Minibinder design against a Methanoregula Fido domain-containing protein

The binder covers a mostly helical surface of a Fido domain-containing protein from Methanoregula sp., where aromatic side chains lie among amides and the adjoining loops carry acidic residues. All structures and binding outcomes described here are computational predictions, not measured results.

Target sequence: MGTPHAGYAAEDPPCAINSGFMSCRCVPVQAAWGGAVMQDVSLELIVNIHRNVLADSQADLRIVSEGNLHQLVFQANLTDNPFSRAALVFWSLCAYPAFREGNRRTAHRLAEKILDSAGCRVDLPCPDVRALVQGIDAFTVEPEDVERAFRRSASLVS

Starting binder, 86 residues: GKERYKDEFAKFIRSFLKLSPDFSPSIASIDADNLSFEELRELFDEFLSSPEVLKKYAKRQGIKVSDNEDKYIERRRKFQLRFIKR

The predicted pose of the binder on its target:
């Protein structure tokens, strides 16, 4: 149990994050031909994803920091590519939780949504996702490290 | 900052300041809705330089701060600054 992290331990079941995505190489083919668009981040999108990742539980859906959500929206929409955006939302929600529960799962699903909207998917095994989160908690992983991990594991969605 | 995202940054700062009135007397009396973008930015930079305000903010949010409070505060300060106007 991670004492300093409010939504960390209870909402991260093994391999659930990766269960729908076996392997795809991430090249935004539709974006290259003008078909895919980079997902804008909004409070509405984040809250909807949060609700969905907790839909099968009796989890507490409360927002404990609207400020952290506004920070996430502001900073994410300044990015200019889907890998930077996905990495930033993942890192920011893990580093600065906004919800009582489900921050880590929301962070991962939001990152997947951004990449999927751009035509790609990250296929990181659960241990690697946990290692990124542990590194964020230990102040050794920066957003750029998350981006590199996503780029190395990214696959094309077709 | 960039014109494109100034409104989102202002929303972020105002939300942050509205949660801070009990954290610092100098912040508690400020009417953030009447401040310009540059005044909001300068006030937020002062807020980021106050470890005690950041600790109280995290505590009020119900977010447990790790044993490394100084690292948490410095990381937050550095991260937020990298996206503010250069």
């Amino acid at each position: 149990m991670g004492t300093p992290h409010a939504g960390y331990a209870a909402e991260d079941p093994p391999c659930a994050i990766n269960s729908g995505f076996m392997s795809c190489r991430c090249v935004p083919v539709q974006a290259a031909w003008g078909g895919a668009v980079m997902q804008d981040v909004s409070l509405e999108l984040i809250v909807n994803i949060h609700r969905n990742v907790l839909a099968d539980s009796q989890a507490d859906l409360r927002i404990v920091s609207e400020g952290n959500l506004h920070q996430l929206v502001f900073q994410a929409n300044l990015t200019d590519n889907p890998f930077s955006r996905a990495a930033l939302v993942f890192w920011s929600l893990c580093a600065y939780p906004a919800f009582r529960e489900g921050n880590r799962r929301t962070a991962h699903r939001l990152a997947e949504k951004i990449l999927d909207s751009a035509g790609c998917r990250v296929d990181l095994p659960c241990p690697d996702v946990r290692a990124l989160v542990q590194g964020i908690d230990a102040f050794t992983v920066e957003p750029e490290d998350v981006e590199r991990a996503f780029r190395r594991s990214a696959s094309l969605v077709s | 900052g960039k014109e494109r995202y100034k409104d989102e940054f202002a929303k972020f700062i105002r939300s942050f300041l509205k949660l801070s009135p009990d954290f610092s007397p100098s912040i508690a009396s400020i009417d953030a809705d009447n401040l310009s973008f540059e005044e909001l930015r300068e006030l937020f930079d002062e807020f980021l330089s106050s470890p005690e305000v950041l600790k109280k903010y995290a505590k009020r949010q119900g977010i447990k701060v790790s044993d490394n409070e100084d690292k948490y505060i410095e990381r937050r300060r550095k991260f937020q600054l990298r996206f503010i106007k250069r």

The binder's first helix lies along target His70, Phe74 and Asn77, while its fifth crosses target Trp91, Tyr96 and Phe139. Each mutant is made from and compared with the parent sequence, meaning the best design up to that point, and is set aside unless it does better. All replacements are in the binder.

Mutant 1. F12G+R75E replaces binder Phe12, which rests against target His70 and Gln71, and Arg75, which touches target Trp91 and Phe139 and hydrogen-bonds to Tyr96 and the Ile136 backbone. From what the model says, the pair likely diminishes binding greatly. No reliable pose emerges. Glycine removes a ring and tends to weaken helices, while glutamate cannot donate arginine's side-chain hydrogen bond, so either could be responsible.

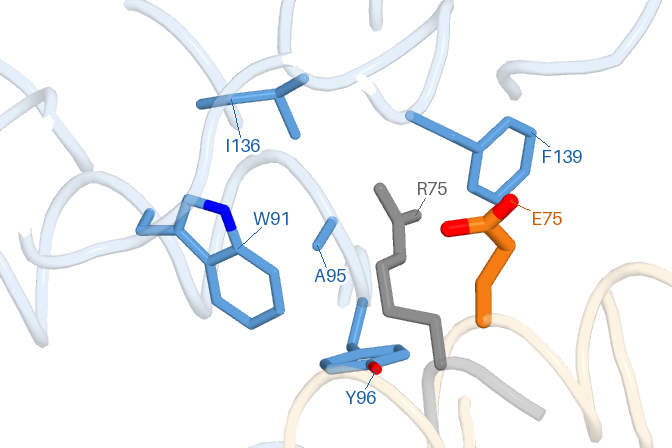
R75E overlaid on the parent pose near target Trp91, Tyr96, Ile136 and Phe139, with the old side chain gray, the new one orange and target residues blue. Throughout, dashed lines are the polar contacts of just the one model drawn; the description keeps to bonds found in a majority of the models.

Mutant 2. E8H+R82F changes binder Glu8, which lies against target Val73 and Phe74, and Arg82, which forms a salt bridge with target Glu144. The pair renders the binder more potent in the prediction, and the mutant becomes the parent sequence. His8 touches target Leu43, His70 and Val73 and hydrogen-bonds to His70, whereas Phe82 finds no steady partner. Binder Phe37 also reaches target Phe74, and Tyr5 leaves target Leu78. A ring that can hydrogen-bond plausibly suits this partly polar patch, though neither replacement is tested alone.

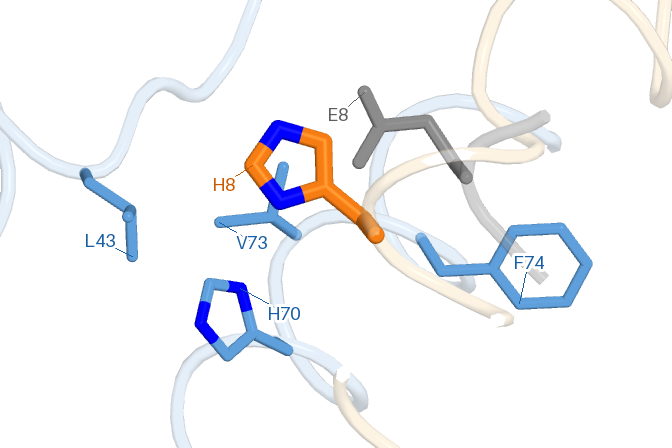
E8H among target Leu43, His70, Val73 and Phe74.

Mutant 3. F9Y+K64D alters binder Phe9, which contacts target Phe74, and Lys64, which has no steady partner. The predicted call is reduced binding. Tyr9 still meets Phe74, Asp64 remains unpaired, and binder Gln61 gains a hydrogen bond to target Asn68. These contacts do not explain the loss, although burying the added hydroxyl could carry a cost.

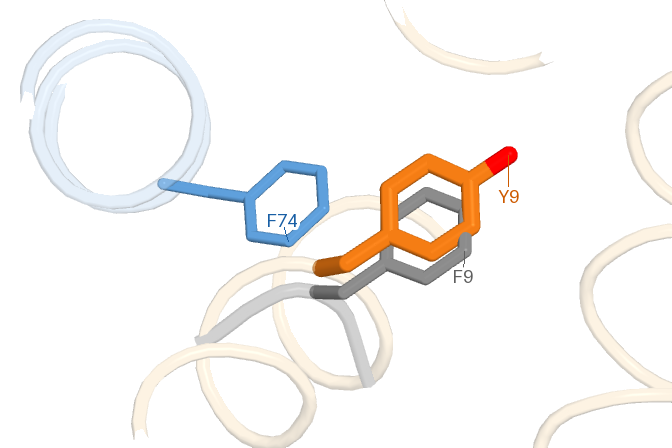
F9Y beside target Phe74.

Mutant 4. K11H+G62L replaces binder Lys11, which leans on target His70, and Gly62, a loop residue with no lasting target contact. With this pair, predicted affinity for the target will probably decrease. His11 keeps the His70 contact, and Leu62 only grazes target Ala6 and Arg100. The loop may need a backbone shape that glycine adopts more easily than leucine.

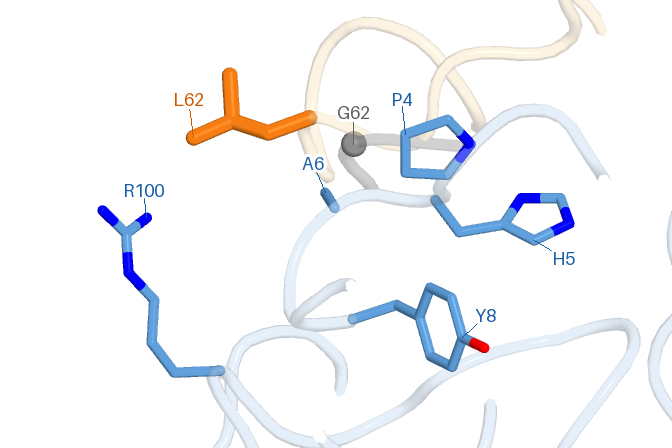
G62L near target Pro4, His5, Ala6, Tyr8 and Arg100.

Mutant 5. Y5A+F9V changes binder Tyr5, which sits against target Phe74 and Asn77, and Phe9, which also meets Phe74. Introducing both is expected to lower binding sharply. The model cannot place the binder with confidence. Two small side chains probably leave Phe74 without much of its aromatic cover.

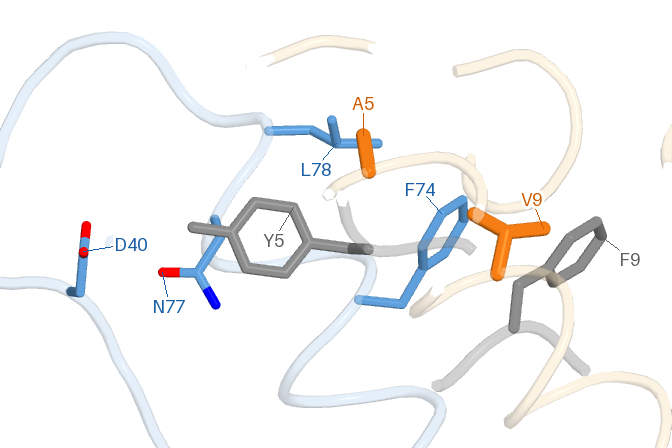
Y5A+F9V overlaid on the parent pose, with target Asp40, Phe74, Asn77 and Leu78.

Mutant 6. G1D+K71Q alters binder Gly1, which just brushes target Leu78, and Lys71, which lies against target Phe139. With these replacements, the modelled complex seems far more loosely bound. Its arrangement is uncertain. Glutamine may cover the Phe139 ring less well than lysine's long hydrocarbon stem, and both replacements make the binder more negative opposite an acidic target.

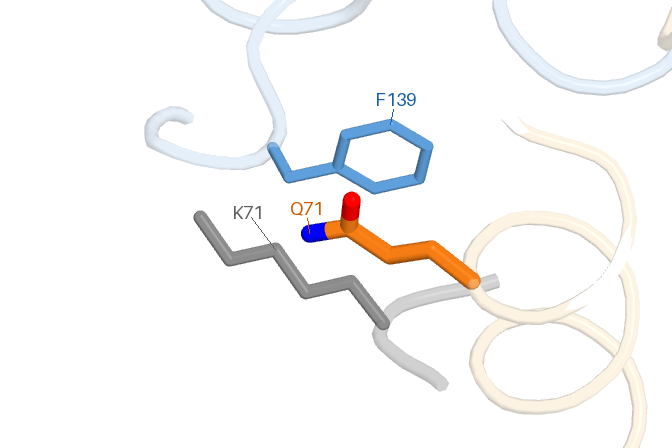
K71Q beside target Phe139.

Mutant 7. F37K+R76K replaces binder Phe37, a neighbor of target Phe74, and Arg76, which hydrogen-bonds to target Asn68 and Gln71 and rests on Tyr96. From what the model says, binding likely falls a long way. No dependable complex forms. Lys37 would put a charge beside a hydrophobic patch, and Lys76 lacks the flat guanidinium group that can lie against a tyrosine ring.

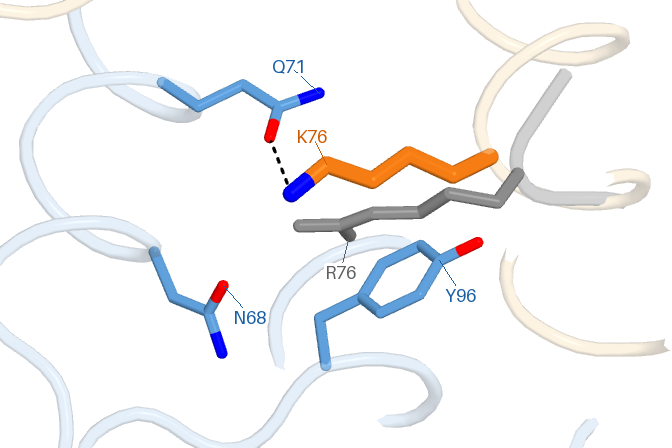
R76K with target Asn68, Gln71 and Tyr96.

Mutant 8. K71E+Y72L changes binder Lys71, on target Phe139, and Tyr72, which touches both target Tyr96 and Phe139. The pair renders the binder much less potent in the prediction. The model finds no convincing placement. Both replacements disturb the surroundings of Phe139, so the reversed charge, the missing ring or both may be at fault.

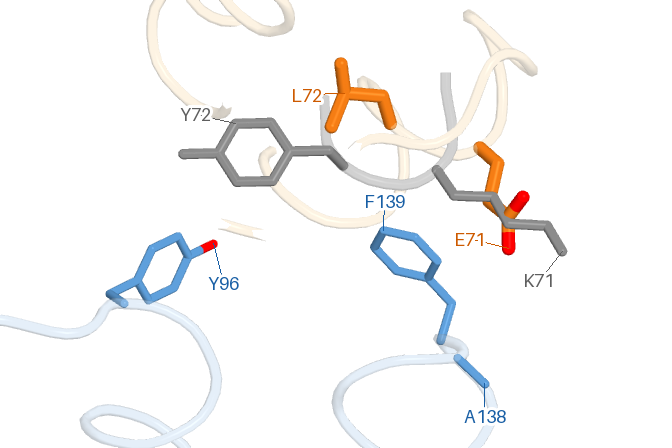
K71E+Y72L near target Tyr96, Ala138 and Phe139.

Mutant 9. F79R+F83P alters binder Phe79, nestled among target Gln75, Leu88, Trp91 and Tyr96, and Phe83, which meets target Phe74, Gln75 and Leu78. The predicted call is severely reduced binding. No trustworthy pose remains. Arginine would bring charge into a largely hydrophobic site, while proline removes a ring and probably distorts the end of the fifth helix.

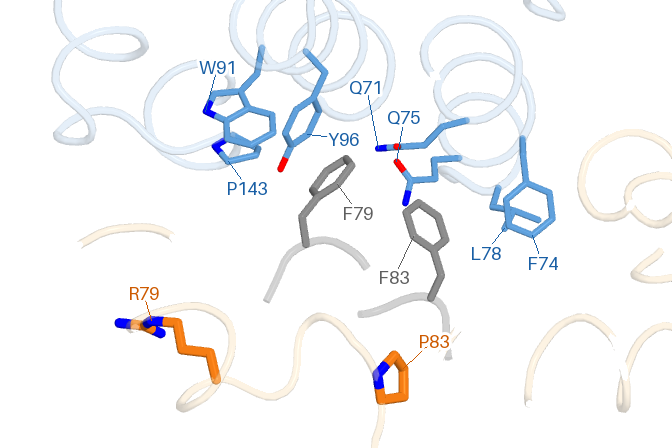
F79R+F83P overlaid on the parent pose, with target Phe74, Gln75, Leu78, Trp91 and Tyr96.

Mutant 10. Y72L+R75Q replaces binder Tyr72, against target Tyr96 and Phe139, and Arg75, which touches those rings and Trp91 and hydrogen-bonds to the target's Ile136 backbone. Should both be replaced, modelled affinity will probably drop steeply. The binder's position is unresolved. Glutamine is neutral and may be too short to reach Ile136, but Y72L also appears in mutant 8 and could explain much of the loss.

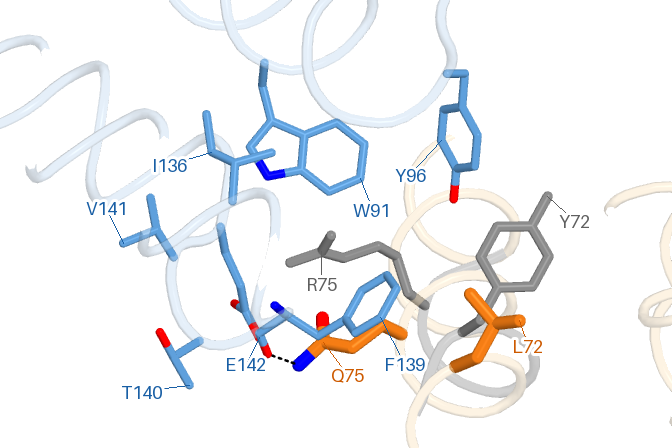
Y72L+R75Q among target Trp91, Tyr96, Ile136 and Phe139.

Mutant 11. F9I+F79N changes binder Phe9, on target Phe74, and Phe79, among target Gln75, Leu88, Trp91 and Tyr96. Introducing the pair is predicted to lower binding substantially. Ile9 still touches Phe74, but Asn79 keeps only a hydrogen bond to Gln75, and binder Tyr57 gains one to target Ser65. The lost hydrophobic contact at position 79 is the likelier cause, and the new polar contacts apparently cannot compensate.

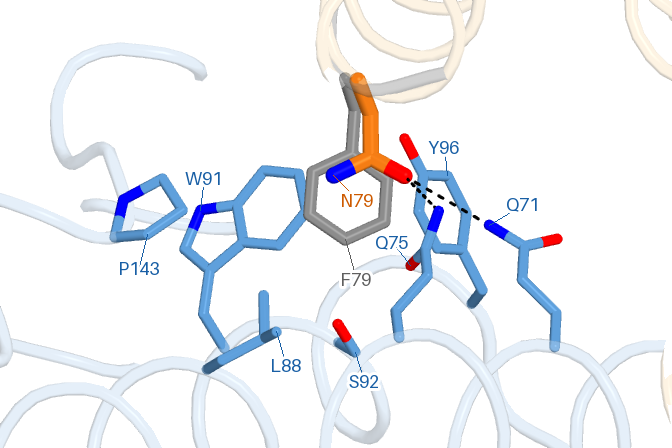
F79N with target Gln75, Leu88, Trp91 and Tyr96.

Mutant 12. R76F+F79W alters binder Arg76, which bonds to target Asn68 and Gln71 and lies on Tyr96, and Phe79, which contacts target Gln75, Leu88, Trp91 and Tyr96. With this pair, the computed complex seems more tightly bound, and the mutant becomes the parent sequence. Phe76 keeps the Tyr96 contact without the hydrogen bonds, while Trp79 touches Trp91 and extends to target Pro143 and Glu144. Binder Tyr57 now bonds to target Asn68, and Gln61 leaves target Ser65. Broad, flat side chains seem to suit this region, though the credit cannot be divided.

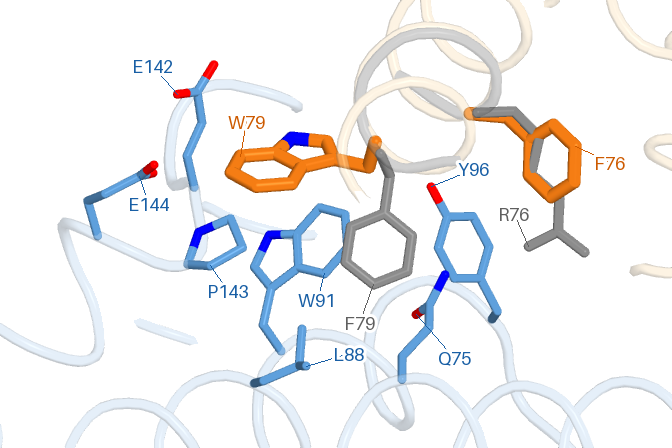
R76F+F79W near target Trp91, Tyr96, Pro143 and Glu144.

Mutant 13. F12V+R75G replaces binder Phe12, now over target Gly67 and Gln71, and Arg75, which touches target Trp91, Ala95 and Phe139 and bonds to the Ile136 backbone. From what the model says, this likely weakens binding drastically. The complex has no well-defined pose. As in mutant 1, both helices lose a large contacting side chain, and glycine may also loosen the fifth helix.

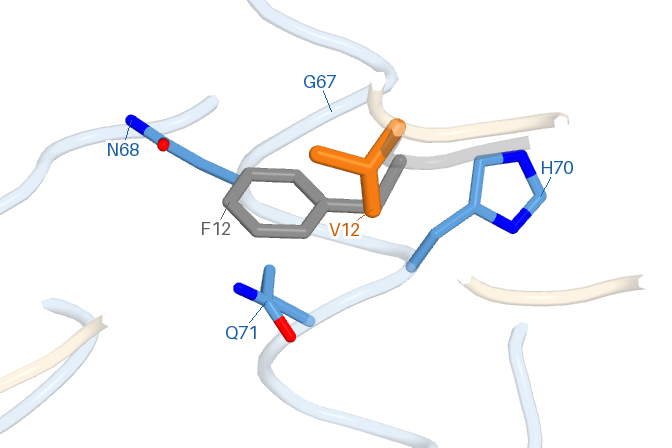
F12V beside target Gly67, Asn68, His70 and Gln71.

Mutant 14. H8L+F83N changes binder His8, which contacts target Leu43 and Val73 and hydrogen-bonds to His70, and Phe83, now against target Gln75 and Leu88. The pair renders the binder far less potent, according to the model. No credible pose results. Leucine cannot make the His70 hydrogen bond, and asparagine is probably a poor partner for Leu88.

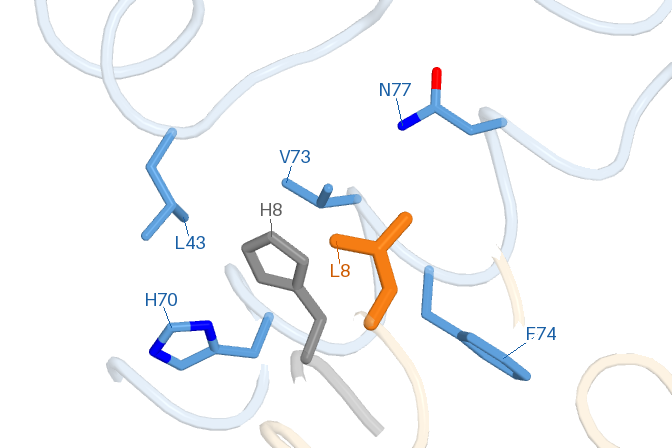
H8L overlaid on the parent pose, with target Leu43, His70, Val73 and Phe74.

Mutant 15. F9Y+F37M alters binder Phe9 and Phe37, both of which touch target Phe74. The predicted call is weaker binding. Tyr9 holds its contact, but Met37 makes no steady one. Farther away, binder Trp79 loses target Glu144, and Gln80 loses its hydrogen bond to target Gln75. Thinner cover around Phe74 may be the reason, although F9Y also accompanies the decline in mutant 3.

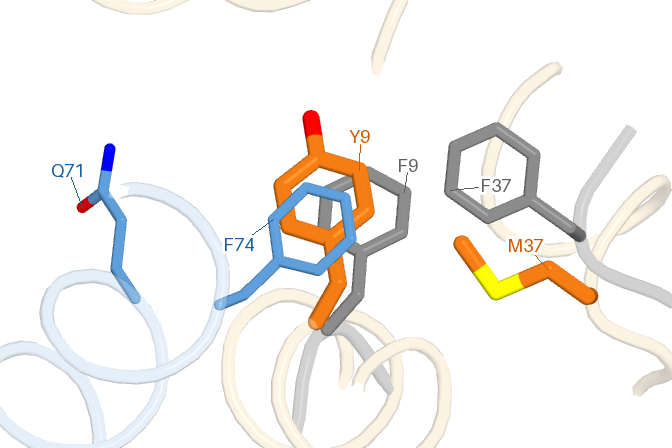
F9Y+F37M near target Gln71 and Phe74.

Mutant 16. K64D+Q80L replaces binder Lys64, which lacks a steady partner, and Gln80, which hydrogen-bonds to target Gln75. In the event of both changes, computed affinity will probably fall. Asp64 stays unpaired, Leu80 settles against target Gln71, and binder Trp79 trades target Pro143 and Glu144 for Gln71. New hydrogen bonds join binder Gln61 to target Ser65 and the Phe76 backbone to target Tyr96. The lost bond to Gln75 and the altered Trp79 contacts may outweigh them, but K64D, shared with mutant 3, could also contribute.

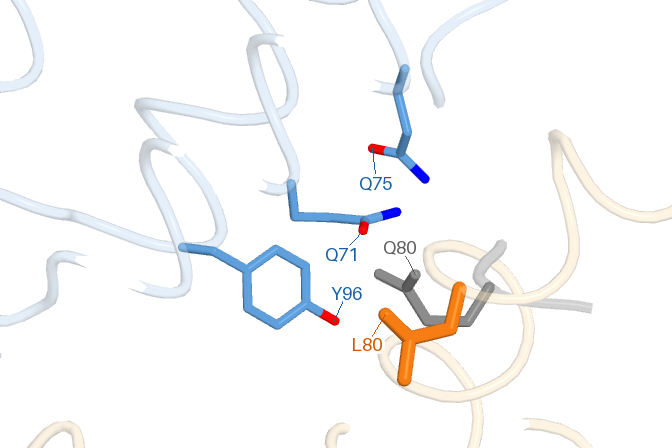
Q80L with target Gln71, Gln75 and Tyr96.

Mutant 17. I63K+Y72F changes binder Ile63, which has no steady target contact in this parent, and Tyr72, against target Tyr96 and Phe139. Introducing the pair is expected to raise binding, and it is carried forward. Lys63 finds no partner, and Phe72 touches the same rings as before, so the contacts leave the gain unexplained. Set beside the leucine mutants, the result suggests that position 72 needs a ring but can spare the hydroxyl.

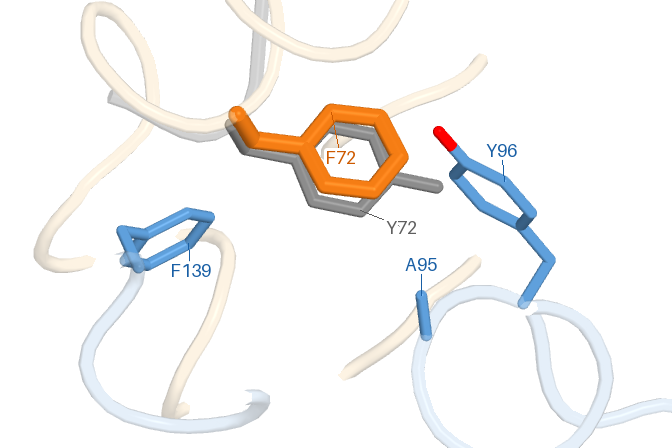
Y72F beside target Ala95, Tyr96 and Phe139.

The best design overall is mutant 17, which carries E8H+I63K+Y72F+R76F+F79W+R82F. It is predicted to bind far better than the starting design, and its interface is modelled with confidence.

Final sequence: GKERYKDHFAKFIRSFLKLSPDFSPSIASIDADNLSFEELRELFDEFLSSPEVLKKYAKRQGKKVSDNEDKFIERFRKWQLFFIKR

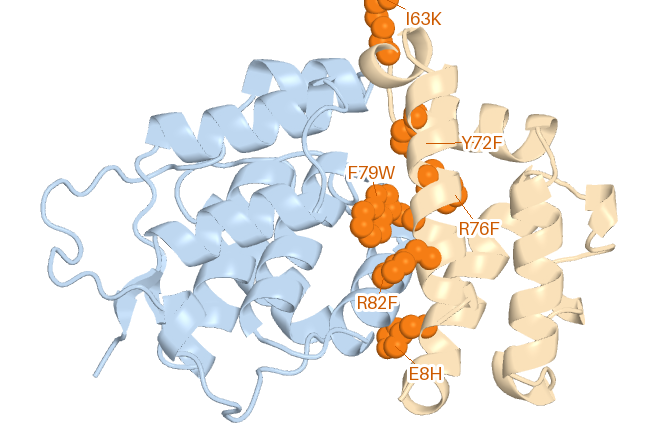
The whole final complex, with the target pale blue, the binder pale orange and the side chains that differ from the start shown as orange spheres.

The predictions favor a binder that covers two aromatic regions of this target, although every replacement comes paired and individual preferences remain inferences. Around target Phe74, they favor rings at binder positions 5, 9 and 37, with phenylalanine at the latter two. Close by, binder His8 supplies a hydrogen bond to target His70, and Phe12 covers target Gly67 and Gln71.

Across target Trp91, Tyr96 and Phe139, they favor phenylalanine at binder positions 72 and 76, tryptophan at 79, and long basic side chains at 71 and 75, with Arg75 reaching the target's Ile136 backbone. Between the two regions, binder Phe83 provides hydrophobic contact with target Leu88, and Gln80 hydrogen-bonds to target Gln71 and Gln75. The final model also pairs binder Arg4, Lys64 and Lys78 with target Asp40, Asp137 and Glu142, respectively, although Lys64 lies near the like charge of target Arg104.

The predictions argue against shrinking the contacting rings or exchanging them for polar or charged side chains, putting acids at binder positions 64, 71 or 75, placing glycine or proline in the contacting helices, and adding bulk at loop position 62. Polar contacts are not all essential, since those of binder Arg76 and Arg82 are given up in mutants predicted to bind better.